The target is a CSD domain-containing protein from Candidatus Peregrinibacteria.

Target sequence: MTTGIIKTKTEKGFGFITVEGSDDVFFHHSACNGQYEMFEIGQKVQFDIVKGDKGPKAENVSAVSGNDDVAEAPVEDESMAA

Starting minibinder sequence: QLAFFHGAAAAQRVLDAIVKILDYLEEVAKREGLDAMRRAARRVARRLFRRSRSAGRVFELMFDEHAKEVEARQ

Predicted starting complex, target first:
């Protein structure tokens, strides 16, 4: 079990989780047990790292229970595409 | 390893670009079939890997999951 912070997510159901001291980890909405749309950038999540054909990815992604989460998100304004 | 872009804005720009590529590839599958989509995806991956190993790996991860969804709808 690993924890990290939602760094990015897309409308196609993909994103990356920042893990302290590690490379970012890819995740897909199918690994989120229906919760993908509820995740916010900056939210703390827990997950398993699984070796896939194209490298490591997250599985069983869920919000961390009992911890503060969204209040630690420093910036919502990561839609810098503008 | 994925030395992902350290600015969240830079990371999002890469993901947005790949999302547009996936949209294109889905249209290829609709017009020309899944084999054509996979051939086009290999060409994209080659171009991305020549510019950035990280970008190439991200594309392959995203395409692998996307292709499964497209196949399931067929």
């Amino acid at each position: 079990m690993t924890t990290g912070i939602i760094k990015t997510k897309t409308e196609k159901g993909f994103g990356f989780i920042t893990v302290e001291g590690s490379d970012d980890v890819f995740f897909h909405h199918s690994a989120c047990n229906g919760q993908y749309e509820m995740f916010e950038i900056g939210q703390k999540v827990q997950f398993d790292i699984v070796k896939g054909d194209k490298g490591p990815k997250a599985e069983n992604v869920s919000a961390v229970s009992g911890n503060d989460d969204v209040a630690e998100a420093p910036v919502e304004d990561e839609s810098m595409a503008a | 390893q994925l030395a992902f872009f350290h600015g969240a804005a830079a990371a999002q720009r890469v993901l947005d670009a790949i999302v547009k590529i996936l949209d294109y590839l889905e249209e290829v599958a609709k017009r020309e079939g899944l084999d054509a989509m996979r051939r086009a995806a290999r060409r994209v991956a080659r171009r991305l890997f020549r510019r950035s190993r990280s970008a190439g790996r991200v594309f392959e991860l995203m395409f692998d999951e996307h292709a499964k969804e497209v196949e399931a709808r067929q």

All structures and binding effects described here are predicted by computation, and none has been measured.

## Variant 1: position 8

Q: Binder A8, in helix 2, only grazes target K7 and T8. What does A to E at position 8 do?

A: Predicted affinity is about the same. E8 only grazes target K7 and forms no salt bridge, while binder L15 loses contact with target T8 and binder D64 loses its salt bridge to target K54. The starting design remains the template, the best design so far on which each variant is built.

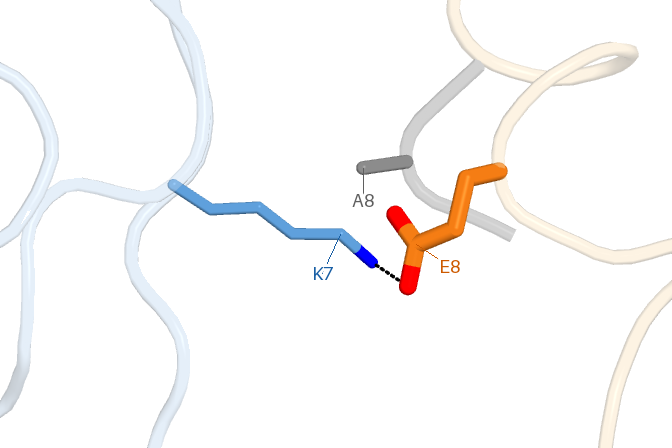
A to E at position 8 near target K7, with the old side chain gray, the new one orange and the target blue. Only one of the repeated predictions is pictured each time, with dashes for its possible hydrogen bonds; the description keeps to bonds found in a majority of the models.

## Variant 2: position 5

Q: In helix 1, binder F5 makes a backbone hydrogen bond to target K7. How does F to E at position 5 fare?

A: Predicted affinity holds level, and the template stays. E5 has no lasting target contact, and the salt bridge from binder D64 to target K54 disappears again, suggesting that neither lost interaction is essential.

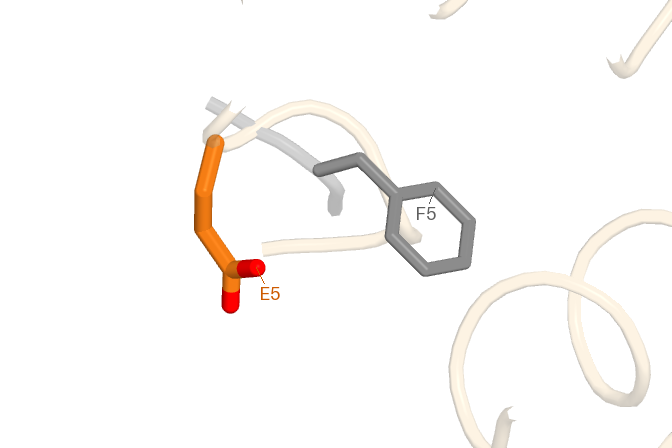
F to E at binder position 5.

## Variant 3: position 69

Q: Binder E69, in helix 4, hydrogen-bonds to target H28 and H29. What follows from E to I at position 69?

A: The substitution is predicted to destabilize the complex and is dropped. No reliable binding geometry emerges, possibly because an isoleucine side chain cannot hydrogen-bond to the histidines.

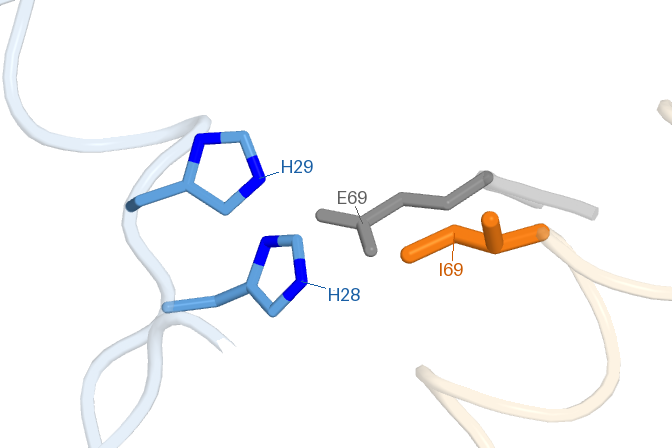
E to I at position 69, with target H28 and H29.

## Variant 4: position 61

Q: Binder L61, in helix 4, rests against target F26 and K54. What is the effect of L to F at position 61?

A: Predicted affinity falls, so L61 stays. The binder's placement becomes uncertain, and a rigid ring may be too bulky for the space leucine fills.

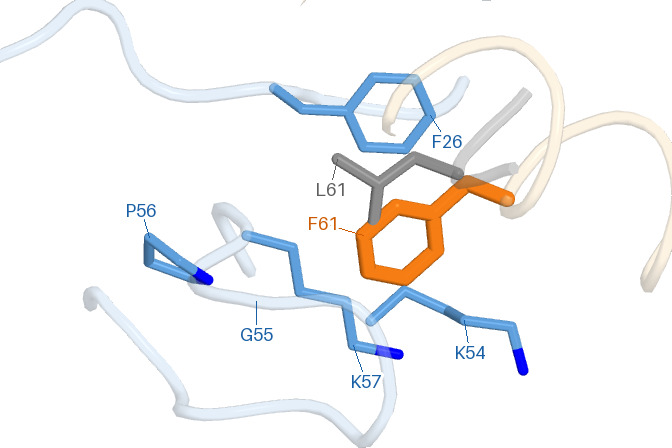
L to F at position 61, with target F26, K54 and neighbors.

## Variant 5: position 61

Q: With the same leucine against target F26 and K54, what about L to A at position 61?

A: This is also predicted to destabilize the complex, and it is set aside. The modelled arrangement is unreliable, but alanine is probably too short to supply leucine's nonpolar packing.

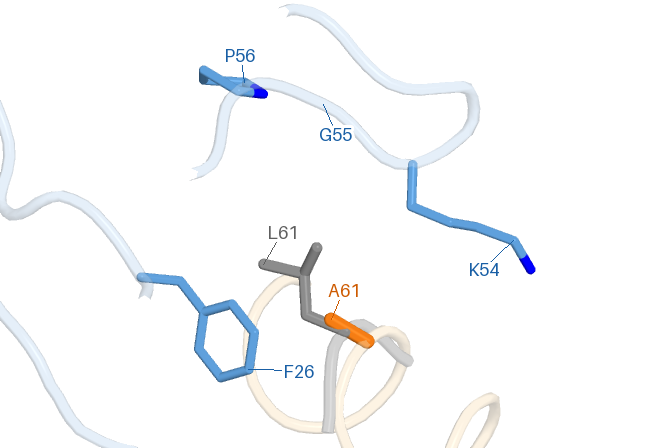
L to A at position 61, with target F26, K54, G55 and P56.

## Variant 6: position 1

Q: Binder Q1, at the start of the chain, lightly brushes target D23. What happens with Q to S at position 1?

A: Predicted affinity rises, and S1 enters the template. Serine makes no steady target contact, but binder Q12 now lies against target T8 and hydrogen-bonds to the backbone of target K9. These contacts may account for the gain, though how the substitution brings them about is unclear.

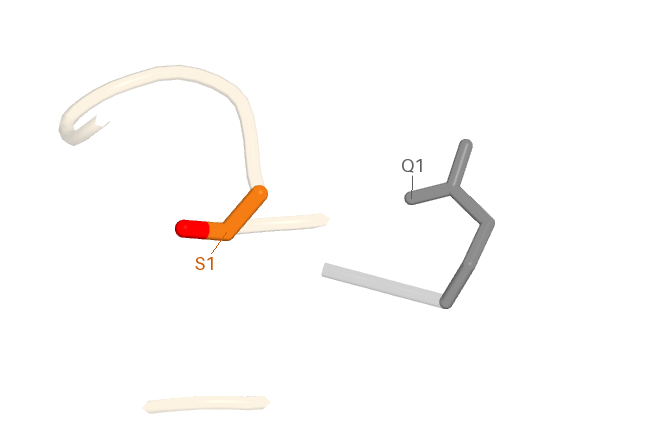
Q to S at binder position 1.

## Variant 7: position 57

Q: Binder R57, in helix 4, just reaches target K54. How does R to W at position 57 compare?

A: Predicted affinity falls, and R57 is retained. W57 does pack against target K54, so the contacts do not explain the loss.

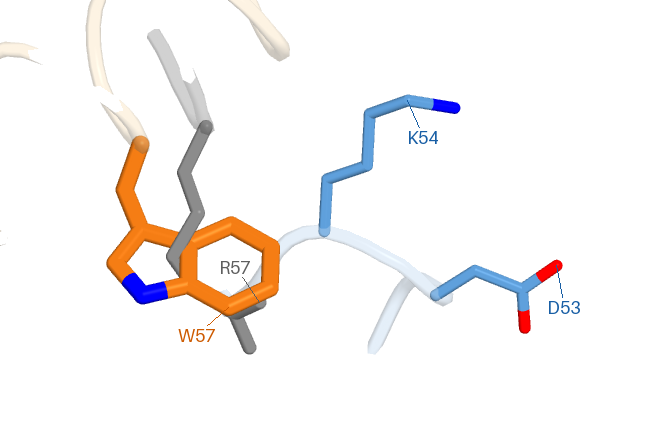
R to W at position 57, with target D53 and K54.

## Variant 8: position 4

Q: In the template, F4 of helix 1 lies against target F16 and D24. What does F to L at position 4 do?

A: Predicted affinity hardly moves, leaving the template as it is. L4 has no persistent target contact, while binder L22 gains one with target K12. The ring at position 4 seems dispensable.

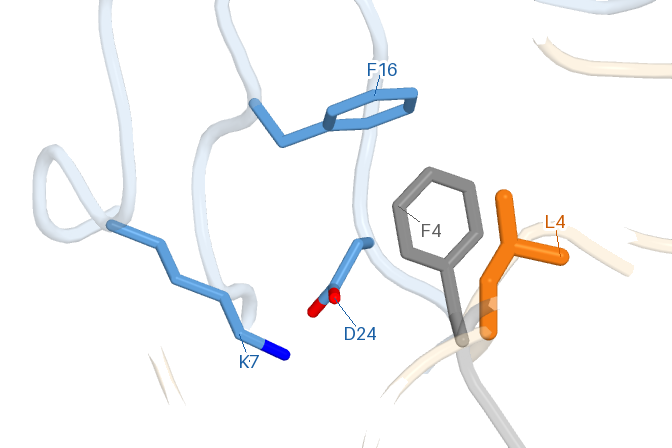
F to L at position 4, with target K7, F16 and D24.

## Variant 9: position 15

Q: Binder L15, in helix 2, nestles against target T8, T10 and F16. What comes of L to F at position 15?

A: It is predicted to destabilize the complex severely and is discarded. The binder can no longer be placed with confidence. A broad, rigid ring probably fits poorly among these target residues.

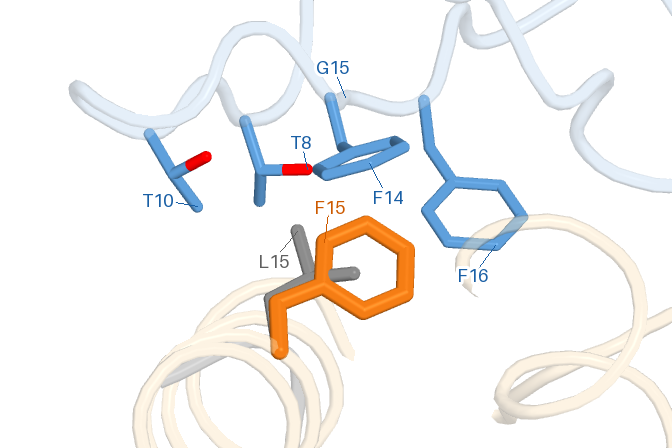
L to F at position 15, with target T8, T10, F14, G15 and F16.

## Variant 10: position 7

Q: Binder G7, in a loop, makes glancing contact with target K7. Does G to S at position 7 matter?

A: Predicted affinity is essentially unchanged, and G7 stays. Serine touches target K7 just as lightly, so its hydroxyl appears to add little.

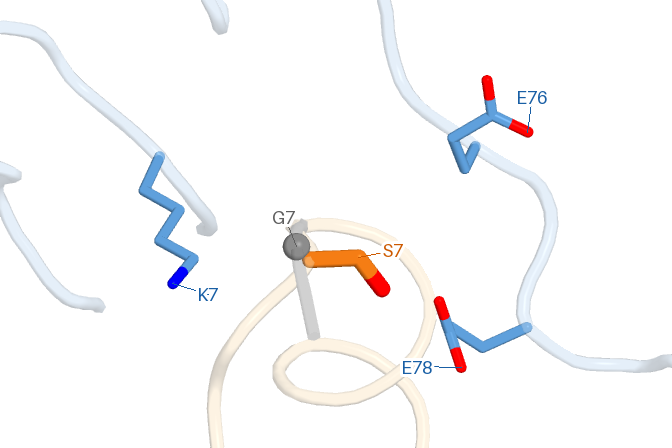
G to S at position 7, with target K7, E76 and E78.

## Variant 11: position 61

Q: Binder L61 still sits against target F26 and K54. How does L to I at position 61 turn out?

A: Predicted affinity falls, and the template keeps leucine. I61 touches the same residues, but binder D64 now lies near the like charge of target D53. Repulsion may contribute, although the losses with phenylalanine, alanine and isoleucine together suggest a site suited to leucine's shape.

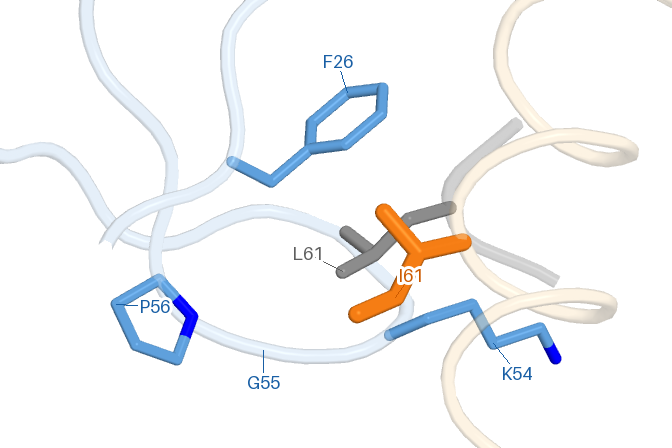
L to I at position 61, with target F26, K54, G55 and P56.

## Variant 12: position 66

Q: Binder H66, in helix 4, skims target K12 and F14. What is the result of H to W at position 66?

A: The complex is predicted to be about as stable as before, and H66 remains. W66 merely brushes target F14, so it is probably too peripheral for its larger ring to help.

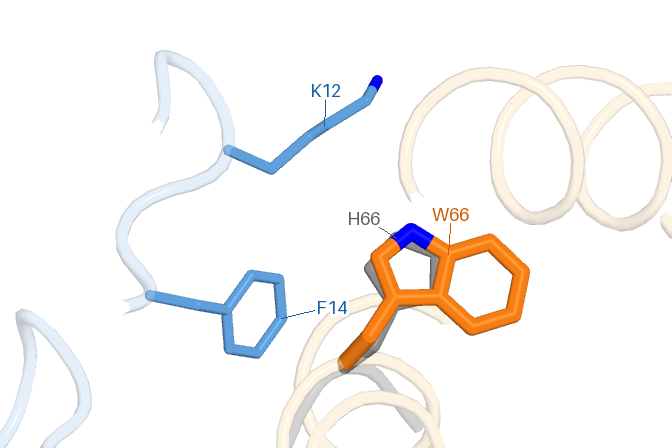
H to W at position 66, with target K12 and F14.

## Variant 13: position 11

Q: Binder A11, in helix 2, has only faint contact with target T8. What does A to L at position 11 do?

A: Predicted affinity rises sharply, and this variant becomes the template. L11 packs against target K7, T8 and F16, and binder D64 gains contact with target K54. Leucine likely fills space that alanine leaves open, covering the aromatic ring and the nonpolar parts of lysine and threonine.

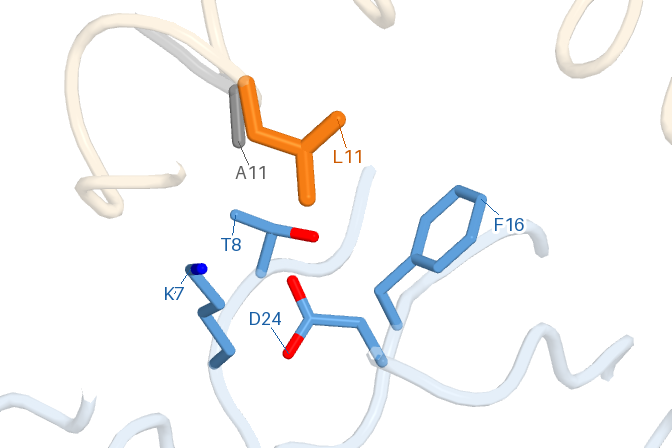
A to L at position 11, with target K7, T8, F16 and D24.

## Variant 14: position 15

Q: Binder L15 now contacts target T10 and F16. How does L to M at position 15 fare?

A: The substitution is predicted to stabilize the complex and is carried forward. M15 reaches target T8, T10, F14, G15 and F16, while binder L61 also meets target F16. Slender, flexible methionine probably follows this strand surface better than branched leucine or rigid phenylalanine.

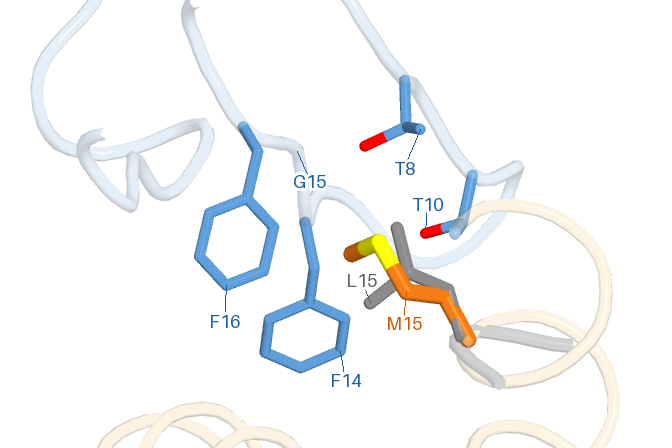
L to M at position 15, with target T8, T10, F14, G15 and F16.

## Variant 15: position 62

Q: Binder M62, in helix 4, lies against target F14 and F26. What happens with M to R at position 62?

A: Predicted affinity falls steeply, so M62 stays. No dependable structure of the complex results. The likely cost is burying a charge against aromatic rings that methionine covers with an uncharged, nonpolar chain.

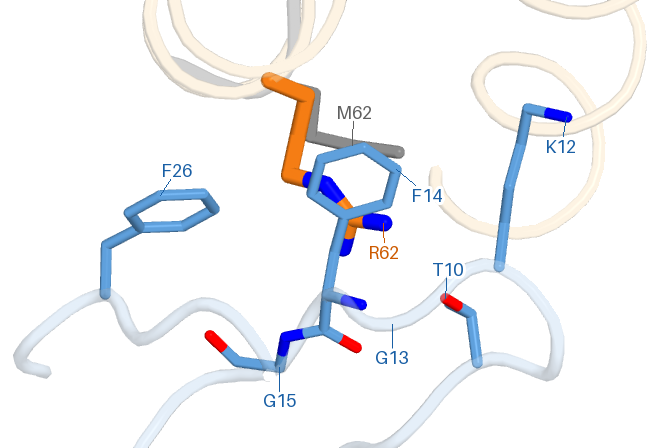
M to R at position 62, with target F14, F26 and neighbors.

## Variant 16: position 69

Q: Binder E69 now rests on target H28 and hydrogen-bonds to target H29. What about E to Q at position 69?

A: It is predicted to destabilize the complex and is not kept. Q69 still touches H28 but loses the bond to H29. Since isoleucine also lowers predicted affinity, these target histidines seem to prefer a carboxylate.

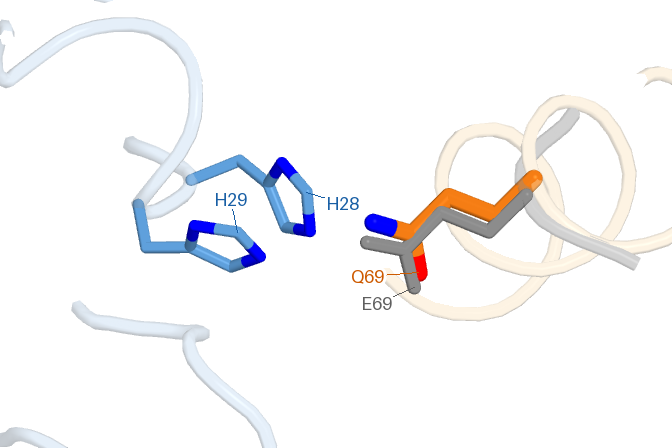
E to Q at position 69, with target H28 and H29.

## Variant 17: position 11

Q: Binder L11 covers target K7, T8 and F16. What follows from L to N at position 11?

A: Predicted affinity falls a long way, and L11 is retained. N11 only grazes target T8. Binder A10 meets target F16, but binder A8 loses its packing with target K7, and binder D64 parts from target D53 and K54. Asparagine is close to leucine in size, so nonpolar character probably matters here.

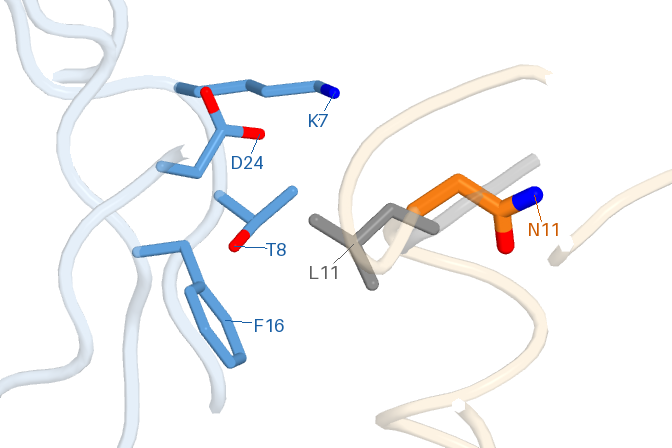
L to N at position 11, with target K7, T8, F16 and D24.

## Variant 18: position 12

Q: Binder Q12, in helix 2, touches target T8 and hydrogen-bonds to the backbone of target K9. What does Q to R at position 12 do?

A: Predicted affinity stays about level, and the template keeps Q12. R12 preserves the hydrogen bond and leans on target T10 instead. Binder F4 gains contact with target F16, while binder M15 and V19 lose target T8 and T10, respectively. These shifts may roughly cancel.

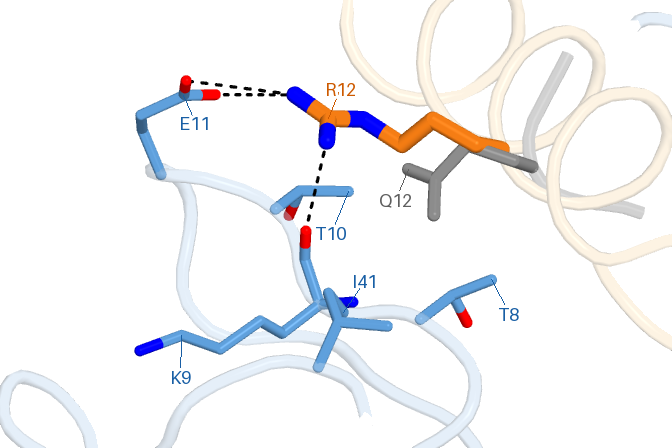
Q to R at position 12, with target T8, K9, T10, E11 and I41.

## Variant 19: position 58

Q: Binder V58, in helix 4, sits against target F16. How does V to L at position 58 compare?

A: The substitution is predicted to destabilize the complex, so V58 stays. L58 still touches target F16, but binder M15, E60 and L61 lose contact with target T8, K54 and F16, respectively. The longer side chain may prop its neighbors away from the surface.

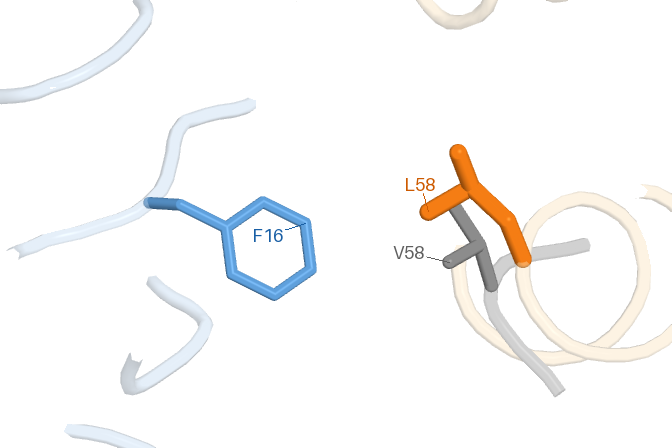
V to L at position 58, with target F16.

## What the predictions favor

The best design combines Q to S at position 1, A to L at position 11 and L to M at position 15. Its predicted affinity is far above that of the start, and its interface is modelled with confidence.

Final sequence: SLAFFHGAAALQRVMDAIVKILDYLEEVAKREGLDAMRRAARRVARRLFRRSRSAGRVFELMFDEHAKEVEARQ

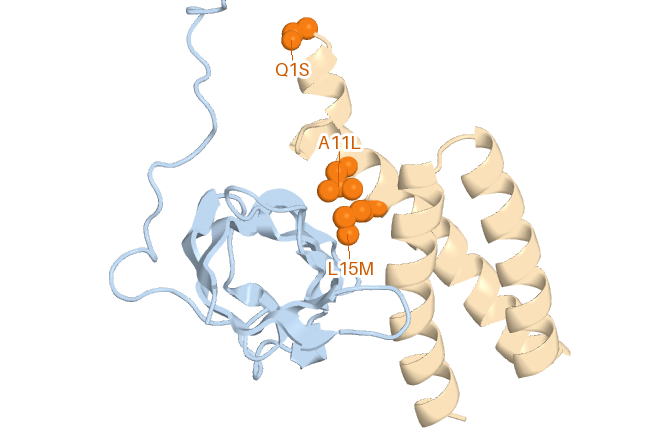
The final complex, with the target pale blue, the binder pale orange and the side chains that differ from the start as orange spheres.

The predictions favor a binder whose helices 2 and 4 cover target F14, F16 and F26 with closely fitting nonpolar side chains: leucine at 11 and 61, methionine at 15 and 62, and compact valine at 58. Serine is favored at position 1, although it has no steady target contact.

Around this core, the predictions favor glutamate at 69 beside target H28 and H29, while either glutamine or arginine at 12 can bond to the backbone of target K9. Modelled salt bridges join binder D23 and E26 to target K12 and binder E65 to target K57, though no variant tests them.

Substitutions tried at peripheral positions 4, 5, 7, 8 and 66 make little predicted difference. The choices to avoid, by these predictions, are phenylalanine at 15, a smaller, bulkier or differently branched residue at 61, extra bulk at 57 or 58, a polar amide at 11, a positive charge at 62, and loss of the carboxylate at 69.